# Shaping a minibinder against a DjlA domain protein

The target was a co-chaperone DjlA N-terminal domain-containing protein from a BD1-7 clade bacterium. Its binding site combined a largely hydrophobic N-terminal helix with neighbouring helices and loops rich in polar and charged side chains.

Target sequence: MIKAIQQFFEQSLTSTSPHSEDELNLATAALLVEVMVADDHGGELERAQLIKLLEKEFAVDVDHVEELLTHAEASVKESNDLYQFTRQINDNFQYPEKTHLIEALWRIAYADGRLDKYEEYTIRKISELLYVHHNDFIKAKITARSSND

Starting minibinder, 74 residues: SRRLMRAARRLLRLLRRLARAARGTEAGEAARLLRRQFRQAMRNPALSPQRKARILRGSRTLYREVRRMWRASQ

Folding the sequences together gives this model.
């Protein structure tokens, strides 16, 4: 545990370019959108929760969150491949950041109180592409369900 | 970002409580280290809000893992 904490902060304090942070925000938003639209309709509740998550958990500026979301929605429509988004996450996120993202994906899926099998499949596929262990995938699901209560 | 800093203060309180409860154990040492490193990062003016949010996300996950380690040892 001590080494994991030390490594996390050592790597987290490494500076990245502003372009890299913008691309990372777009990839993060795109993965959230993939789950939001997985059941044919991103509901008003899911969209509102996505905006809150981007502002609160990913520190996207309130003045720019709608623009980011619009770009993410367009990127999702233009692409049938999750890889371009998950690659950005894999290149830039530490493991604890990946598990937090999986929790955020579950929060979107639970936003309207329903969980669709296609939403669950999408989150599982993203989790596998991010190399998140099965235990942590399940823990993130449980945590997200409790938070939406 | 006032919301980010409120979340950061909440995590610092959780880490303090965990460090105290687990004093003298590996979990207690981990909680103290996590608390120190996280506080230093949140106070660092050179870090962007986006970087601080990423650190908060990872630190919450690490807190849950340390707490889990402590609970498993009880």
């Amino acid at each position: 545990m001590i080494k994991a904490i030390q490594q996390f902060f050592e790597q987290s304090l490494t500076s990245t370019s502003p372009h890299s942070e913008d691309e990372l925000n777009l990839a993060t938003a795109a993965l959230l959108v993939e789950v939001m639209v997985a059941d044919d309709h991103g509901g008003e509740l899911e969209r509102a929760q996505l905006i809150k998550l981007l502002e609160k958990e990913f520190a996207v500026d309130v003045d720019h969150v709608e623009e980011l979301l619009t770009h993410a929605e367009a990127s999702v429509k233009e692409s049938n491949d999750l890889y371009q988004f998950t690659r950005q996450i894999n290149d830039n996120f530490q493991y604890p950041e990946k598990t937090h993202l999986i929790e955020a994906l579950w929060r979107i899926a639970y936003a309207d109180g329903r969980l669709d099998k296609y939403e669950e499949y999408t989150i599982r596929k993203i989790s596998e592409l991010l190399y998140v262990h099965h235990n942590d995938f399940i823990k993130a699901k449980i945590t997200a369900r409790s938070s939406n209560d | 970002s006032r919301r980010l800093m409120r979340a950061a203060r909440r995590l610092l309180r959780l880490l303090r409580r965990l460090a105290r409860a687990a004093r003298g154990t590996e979990a207690g040492e981990a909680a103290r280290l996590l608390r120190r490193q996280f506080r230093q990062a949140m106070r660092n003016p050179a870090l962007s809000p986006q970087r601080k949010a990423r650190i908060l996300r990872g630190s919450r996950t690490l807190y849950r893992e340390v707490r889990r380690m402590w609970r498993a040892s009880q």

All structures and binding effects described here were predicted by computer, not measured in a lab. At each step, a script made substitutions in the best design so far, called the template.

## Along the binder's third helix

The first step changed binder Val66, which rested against the target's Met1, to Ile. Predicted binding was essentially unchanged, and Val stayed. Ile also touched only Met1, so its extra carbon apparently found nothing useful to do.

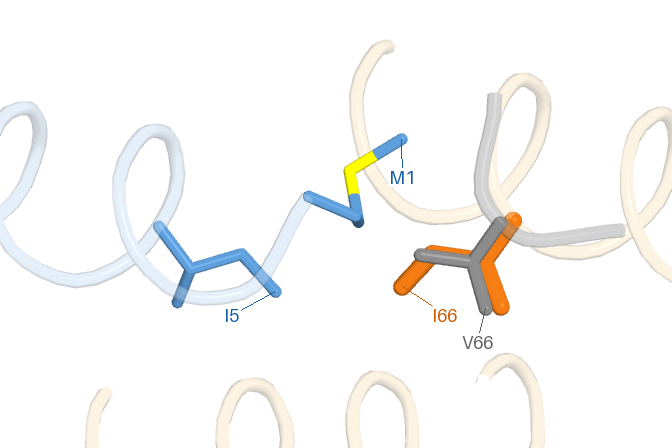
Val66 to Ile, with the old side chain in gray, the new one in orange, and target Met1 and Ile5 in blue. Dashes in these pictures mark polar contacts in a single prediction; the discussion ignores those that don't recur across predictions.

Binder Ser59, which just grazed target Phe8 and Phe9, was changed to Trp. A large predicted loss ruled it out. The complex could not be modelled reliably, though a plausible explanation is that the bulky indole had no room beside those rings.

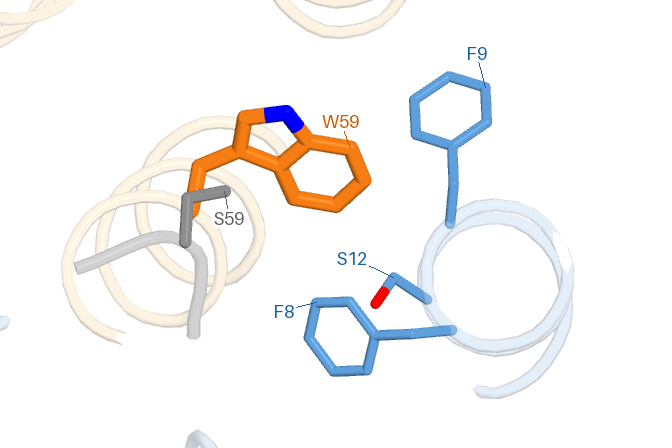
Ser59 to Trp beside target Phe8, Phe9 and Ser12.

Next came Arg68 to Asn, replacing a binder side chain that lay against the target's similarly positive Lys139. The prediction hardly moved, so the template kept Arg. Asn made no lasting contact, and binder Arg51 lost hydrogen bonds to target Thr14 and Thr16, perhaps offsetting any relief from repulsion.

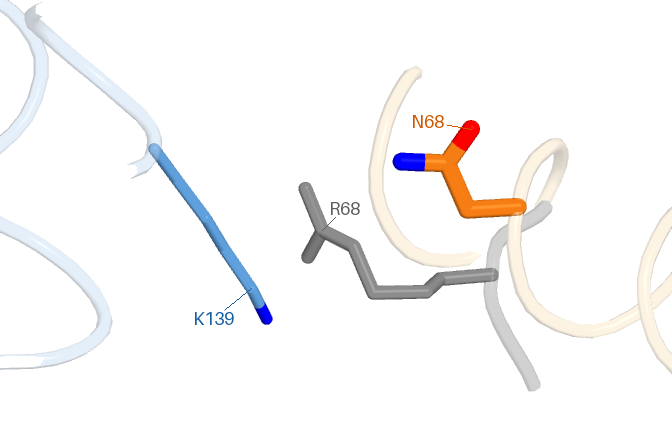
Arg68 to Asn near target Lys139.

## Around target Phe9 and Glu57 to Ala59

One step paired Gln37 to Leu in the binder's second helix with Ala53 to Gln in its third. Gln37 had touched target Phe9, and Ala53 target Phe58 and Ala59. Together they gave a predicted gain and entered the template. Leu37 still met Phe9, while Gln53 touched Ala59. Leucine may suit an aromatic neighbour better than a polar amide does, but neither substitution was tested alone.

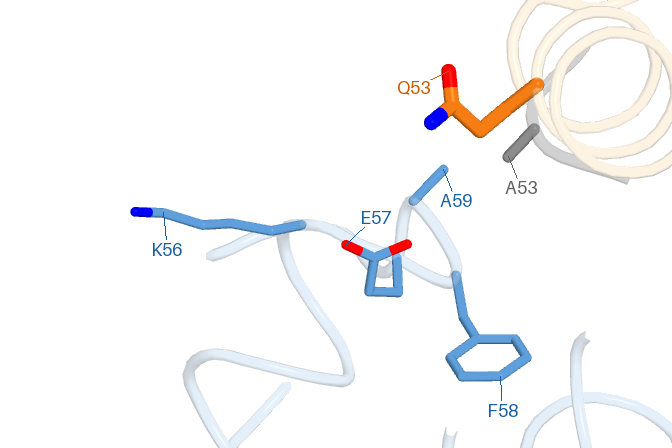
Ala53 to Gln with target Lys56, Glu57, Phe58 and Ala59.

Binder Phe38, another second-helix neighbour of target Phe9, became Lys. This brought a predicted loss, and Phe was retained. Lys still reached Phe9, but a flexible, charged chain was probably a poorer partner for the ring.

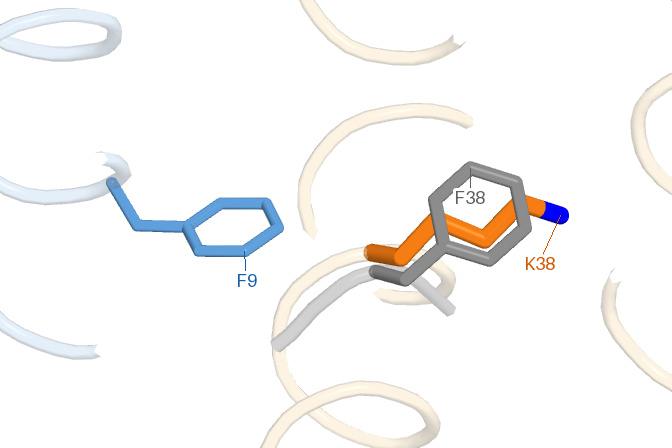
Phe38 to Lys next to target Phe9.

In the third helix, binder Arg57 was changed to Asn. The arginine had hydrogen-bonded to the backbone of target Glu57 and leaned on target Phe58 and His100. The predicted gain was large, and Asn57 joined the template. It kept the backbone bond and the His100 contact but let go of Phe58, while binder Gln50 picked up target Ala59. A shorter side chain may have made the same bond with less cost in flexibility.

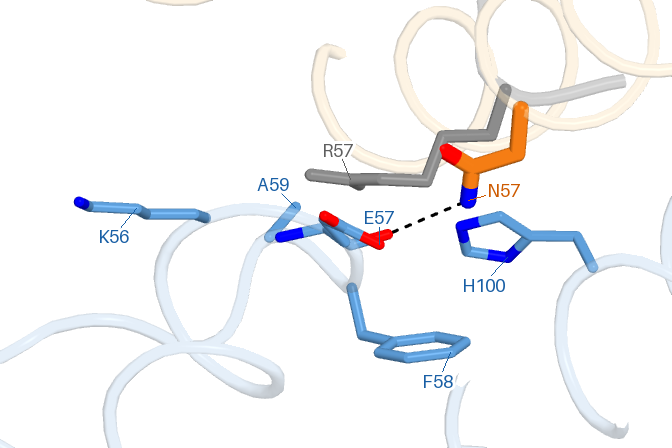
Arg57 to Asn among target Glu57, Phe58, Ala59 and His100.

## Facing target Phe8, Leu13 and Pro96

Binder Gly58, a third-helix residue in faint contact with target Phe8, Pro96 and Glu97, was changed to Asp. The result was a large predicted loss, and Gly stayed. No dependable model of the complex emerged. Crowding was a likely cause, possibly worsened by placing an acid near Glu97.

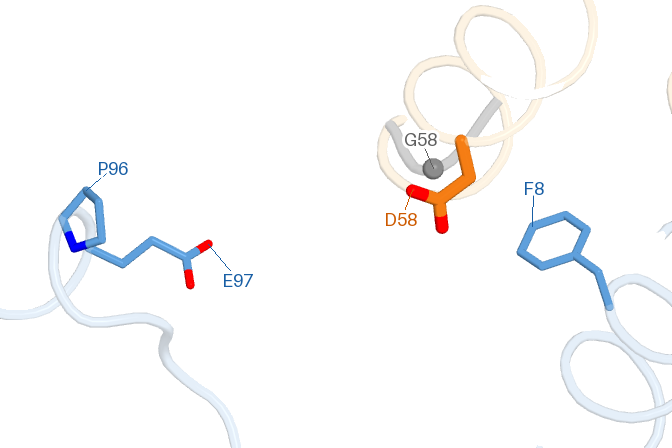
Gly58 to Asp near target Phe8, Pro96 and Glu97.

The same lightly touching Gly58 was then changed to Glu. It was discarded after a large predicted loss. Glu pressed against target Phe8 and Pro96, but binder Asn57 and Thr61 lost their hydrogen bonds to the target's backbone. Making room for the side chain seemed to disturb its neighbours.

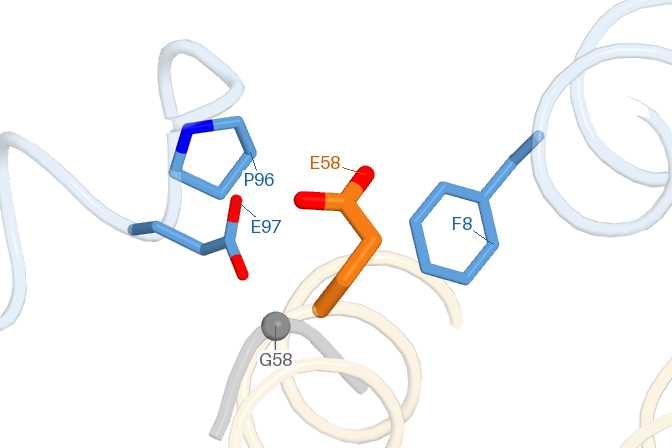
Gly58 to Glu with target Phe8, Pro96 and Glu97.

In the loop before the binder's third helix, Leu47 sat against target Leu13 and was changed to Phe. Predicted binding suffered a large loss, leaving the template as it was. Phe still touched Leu13, and elsewhere binder Leu33 lost target Gln6 while other contacts formed. These shifts did not readily explain so large an effect.

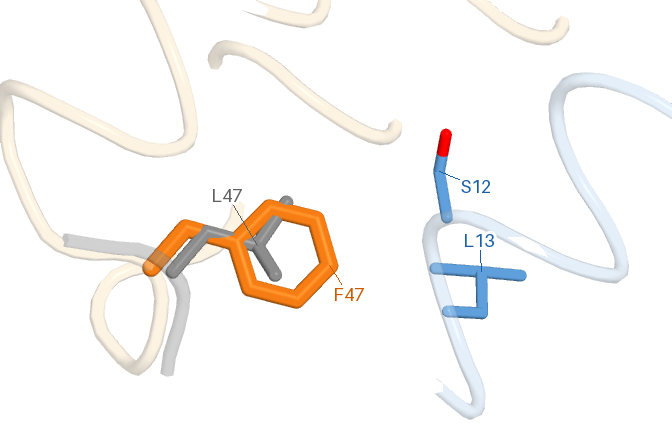
Leu47 to Phe beside target Ser12 and Leu13.

Back in the third helix, binder Thr61 became Tyr. The threonine had touched target Pro96 and hydrogen-bonded to its backbone. A predicted gain made this the new template. Tyr gave up that bond but lay against target Tyr95, Pro96, Thr99 and Asp136, and hydrogen-bonded to Asp136. A broad ring with a polar tip probably suited this mixed surface.

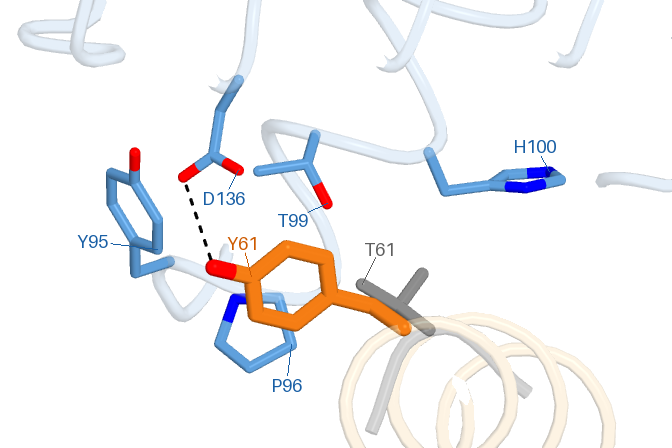
Thr61 to Tyr among target Tyr95, Pro96, Thr99 and Asp136.

## Across the middle of the interface

The next step combined binder Phe38 to Leu with Asn57 to Gly. Phe38 had contacted target Phe9, while Asn57 touched target His100 and bonded to the Glu57 backbone. The pair produced a predicted loss and was dropped. Leu still reached Phe9, but Gly lost the bond and only brushed target Pro96 and His100. The missing bond, a floppier helix or the missing ring could each have contributed.

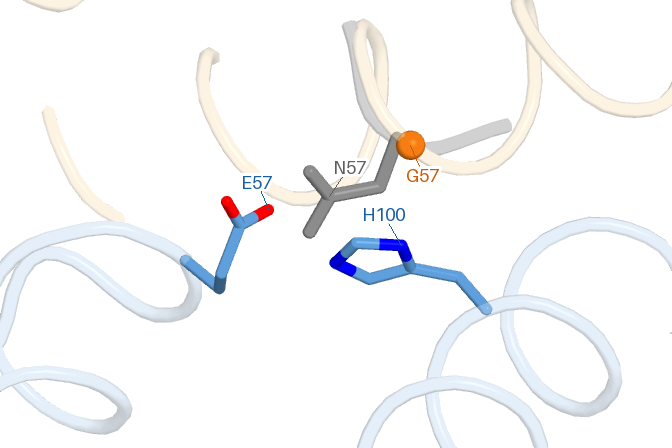
Asn57 to Gly near target Glu57 and His100.

Binder Gly58, still skimming target Phe8, Pro96 and Glu97, was changed to Ser. The predicted loss was large, so Gly remained. Ser contacted Phe8 and Pro96 and even hydrogen-bonded to the Glu97 backbone, but binder Leu62 lost target Ile5. Since a small, neutral residue fared badly along with both acids, space was probably more important here than charge.

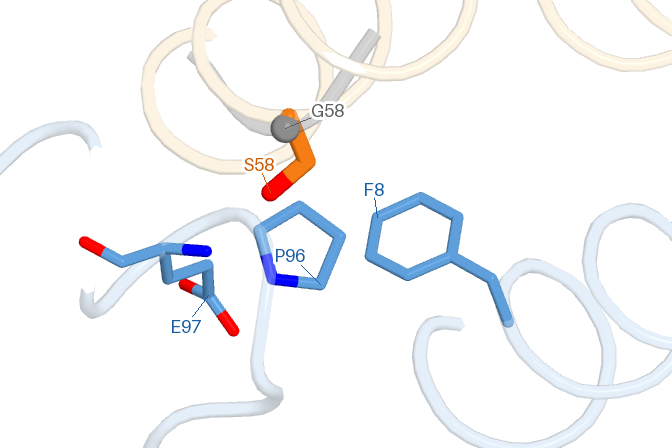
Gly58 to Ser facing target Phe8, Pro96 and Glu97.

Binder Ser48 to Leu and Leu62 to Ala were tried together. Ser48, in the loop, had scarcely reached target Glu21, whereas Leu62, in the third helix, nestled among target Ile5, Phe8 and Pro96. Neither was kept, as the pair gave a predicted loss. Both new residues lacked persistent target contacts. Removing Leu62's hydrophobic packing seemed the likelier cause, though the effects were not separated.

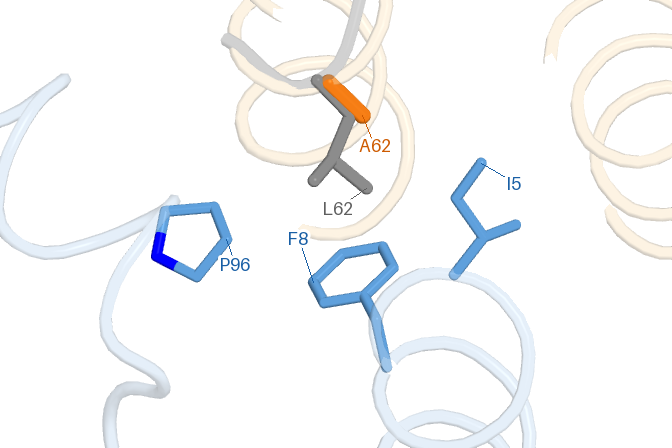
Leu62 to Ala with target Ile5, Phe8 and Pro96.

Binder Arg54, in the third helix, was changed to Leu. On the target, it had touched Phe93, formed a salt bridge with Glu97 and hydrogen-bonded to the Asn92 backbone. A predicted loss followed, and Arg stayed. Leu remained against Phe93 and Glu97 but could make neither polar interaction, suggesting that packing alone was not enough.

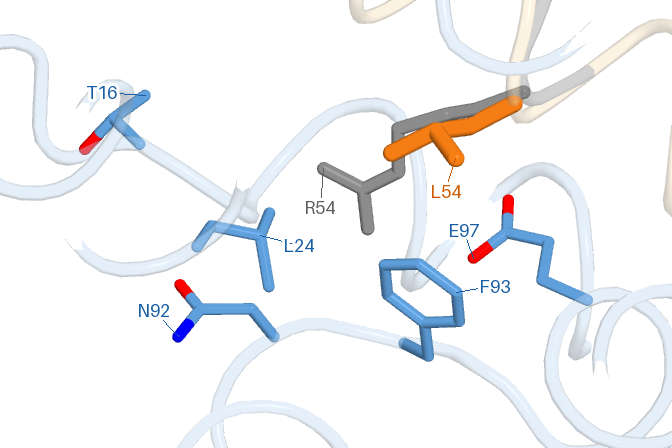
Arg54 to Leu near target Asn92, Phe93 and Glu97.

## From target Lys56 across to Met1

Binder Gln53, by now resting on target Glu57, Phe58 and Ala59, became Arg. There was no clear predicted gain or loss, and the template kept Gln. Arg preserved those contacts and added a hydrogen bond to the backbone of target Lys56. The cost of ordering a longer chain may have cancelled the benefit.

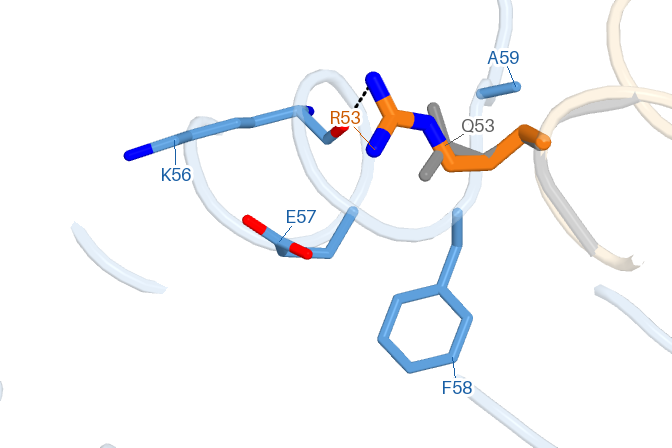
Gln53 to Arg beside target Lys56, Glu57, Phe58 and Ala59.

Near the start of the third helix, binder Arg51 hydrogen-bonded to the backbone of target Thr14 and was changed to Met. Predicted binding held about level, and Met was not adopted. It lost the bond and only grazed target Ser12 and Ser15, which suggested that this link to the target's loop contributed little.

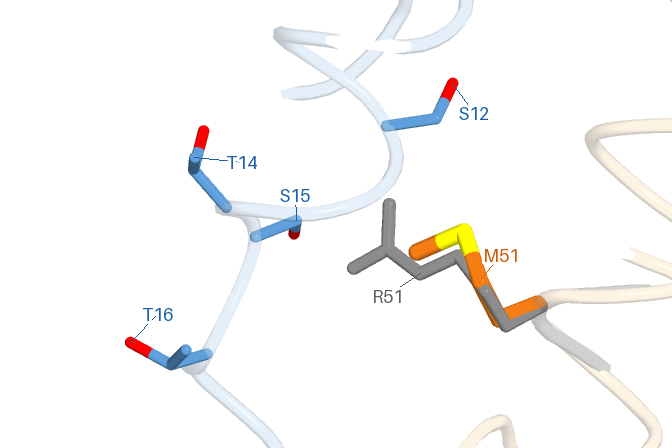
Arg51 to Met with target Ser12, Thr14, Ser15 and Thr16.

Binder Arg68, still against target Lys139, was changed to Lys. The swap was neutral in the prediction, so Arg remained. Lys lost the packing but kept a positive charge near Lys139. As Asn had also made little difference, this position probably mattered little.

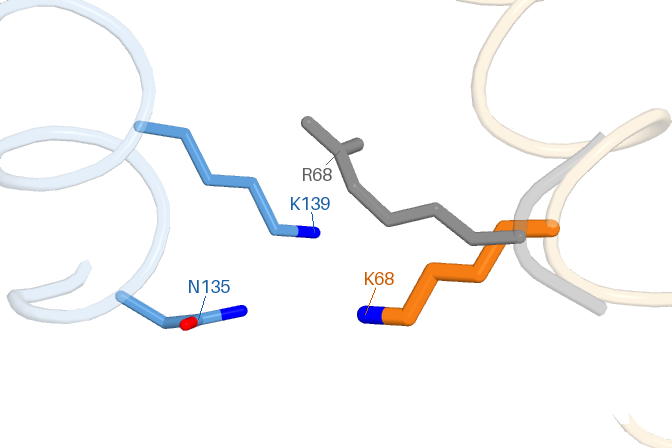
Arg68 to Lys near target Asn135 and Lys139.

In the second helix, binder Ala30, which touched target Met1, became Gln. Predicted binding stayed much the same, and so did the template. Gln reached target Met1, Ile2 and Ile5, while binder Arg68 lost its packing against target Lys139. A polar amide may have gained little from such hydrophobic neighbours.

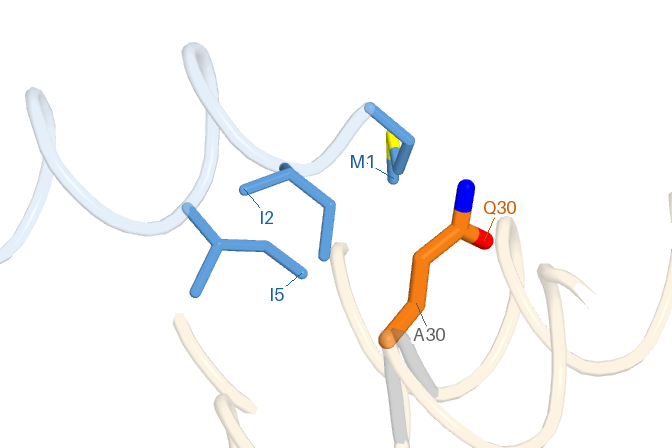
Ala30 to Gln beside target Met1, Ile2 and Ile5.

## The whole interface

The best design carried Gln37 to Leu, Ala53 to Gln, Arg57 to Asn and Thr61 to Tyr. It showed a large predicted gain over the start, with a confidently modelled interface.

Final sequence: SRRLMRAARRLLRLLRRLARAARGTEAGEAARLLRRLFRQAMRNPALSPQRKQRILNGSRYLYREVRRMWRASQ

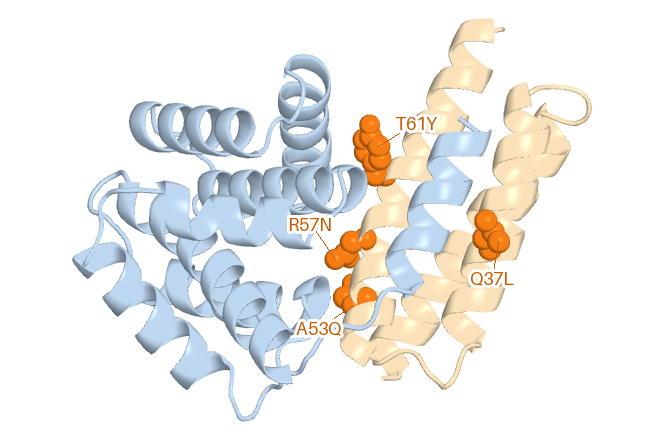
The final complex, with the target in pale blue, the binder in pale orange and the substituted side chains as orange spheres.

The predictions favored a hydrophobic face against the target's N-terminal helix, built from binder Leu33, Leu34, Leu37, Phe38, Leu47, Ile55 and Leu62. Beside it, they favored specific polar partners on the binder: Arg54 for target Glu97 and Asn92, a compact Asn57 for the target's Glu57 backbone, and an aromatic Tyr61 reaching target Asp136. Binder positions 30, 51, 53, 66 and 68 tolerated the single substitutions tried, but added contacts there brought no clear predicted gain.

Above all, the predictions favored leaving room where the binder's third helix passed target Phe8, with Gly at binder position 58 and a small residue such as Ser at 59. The changes to avoid were a side chain at 58, a bulky ring at 59 or 47, a positive charge at 38, a purely hydrophobic residue at 54 and, less certainly, trimming away Asn57 or Leu62.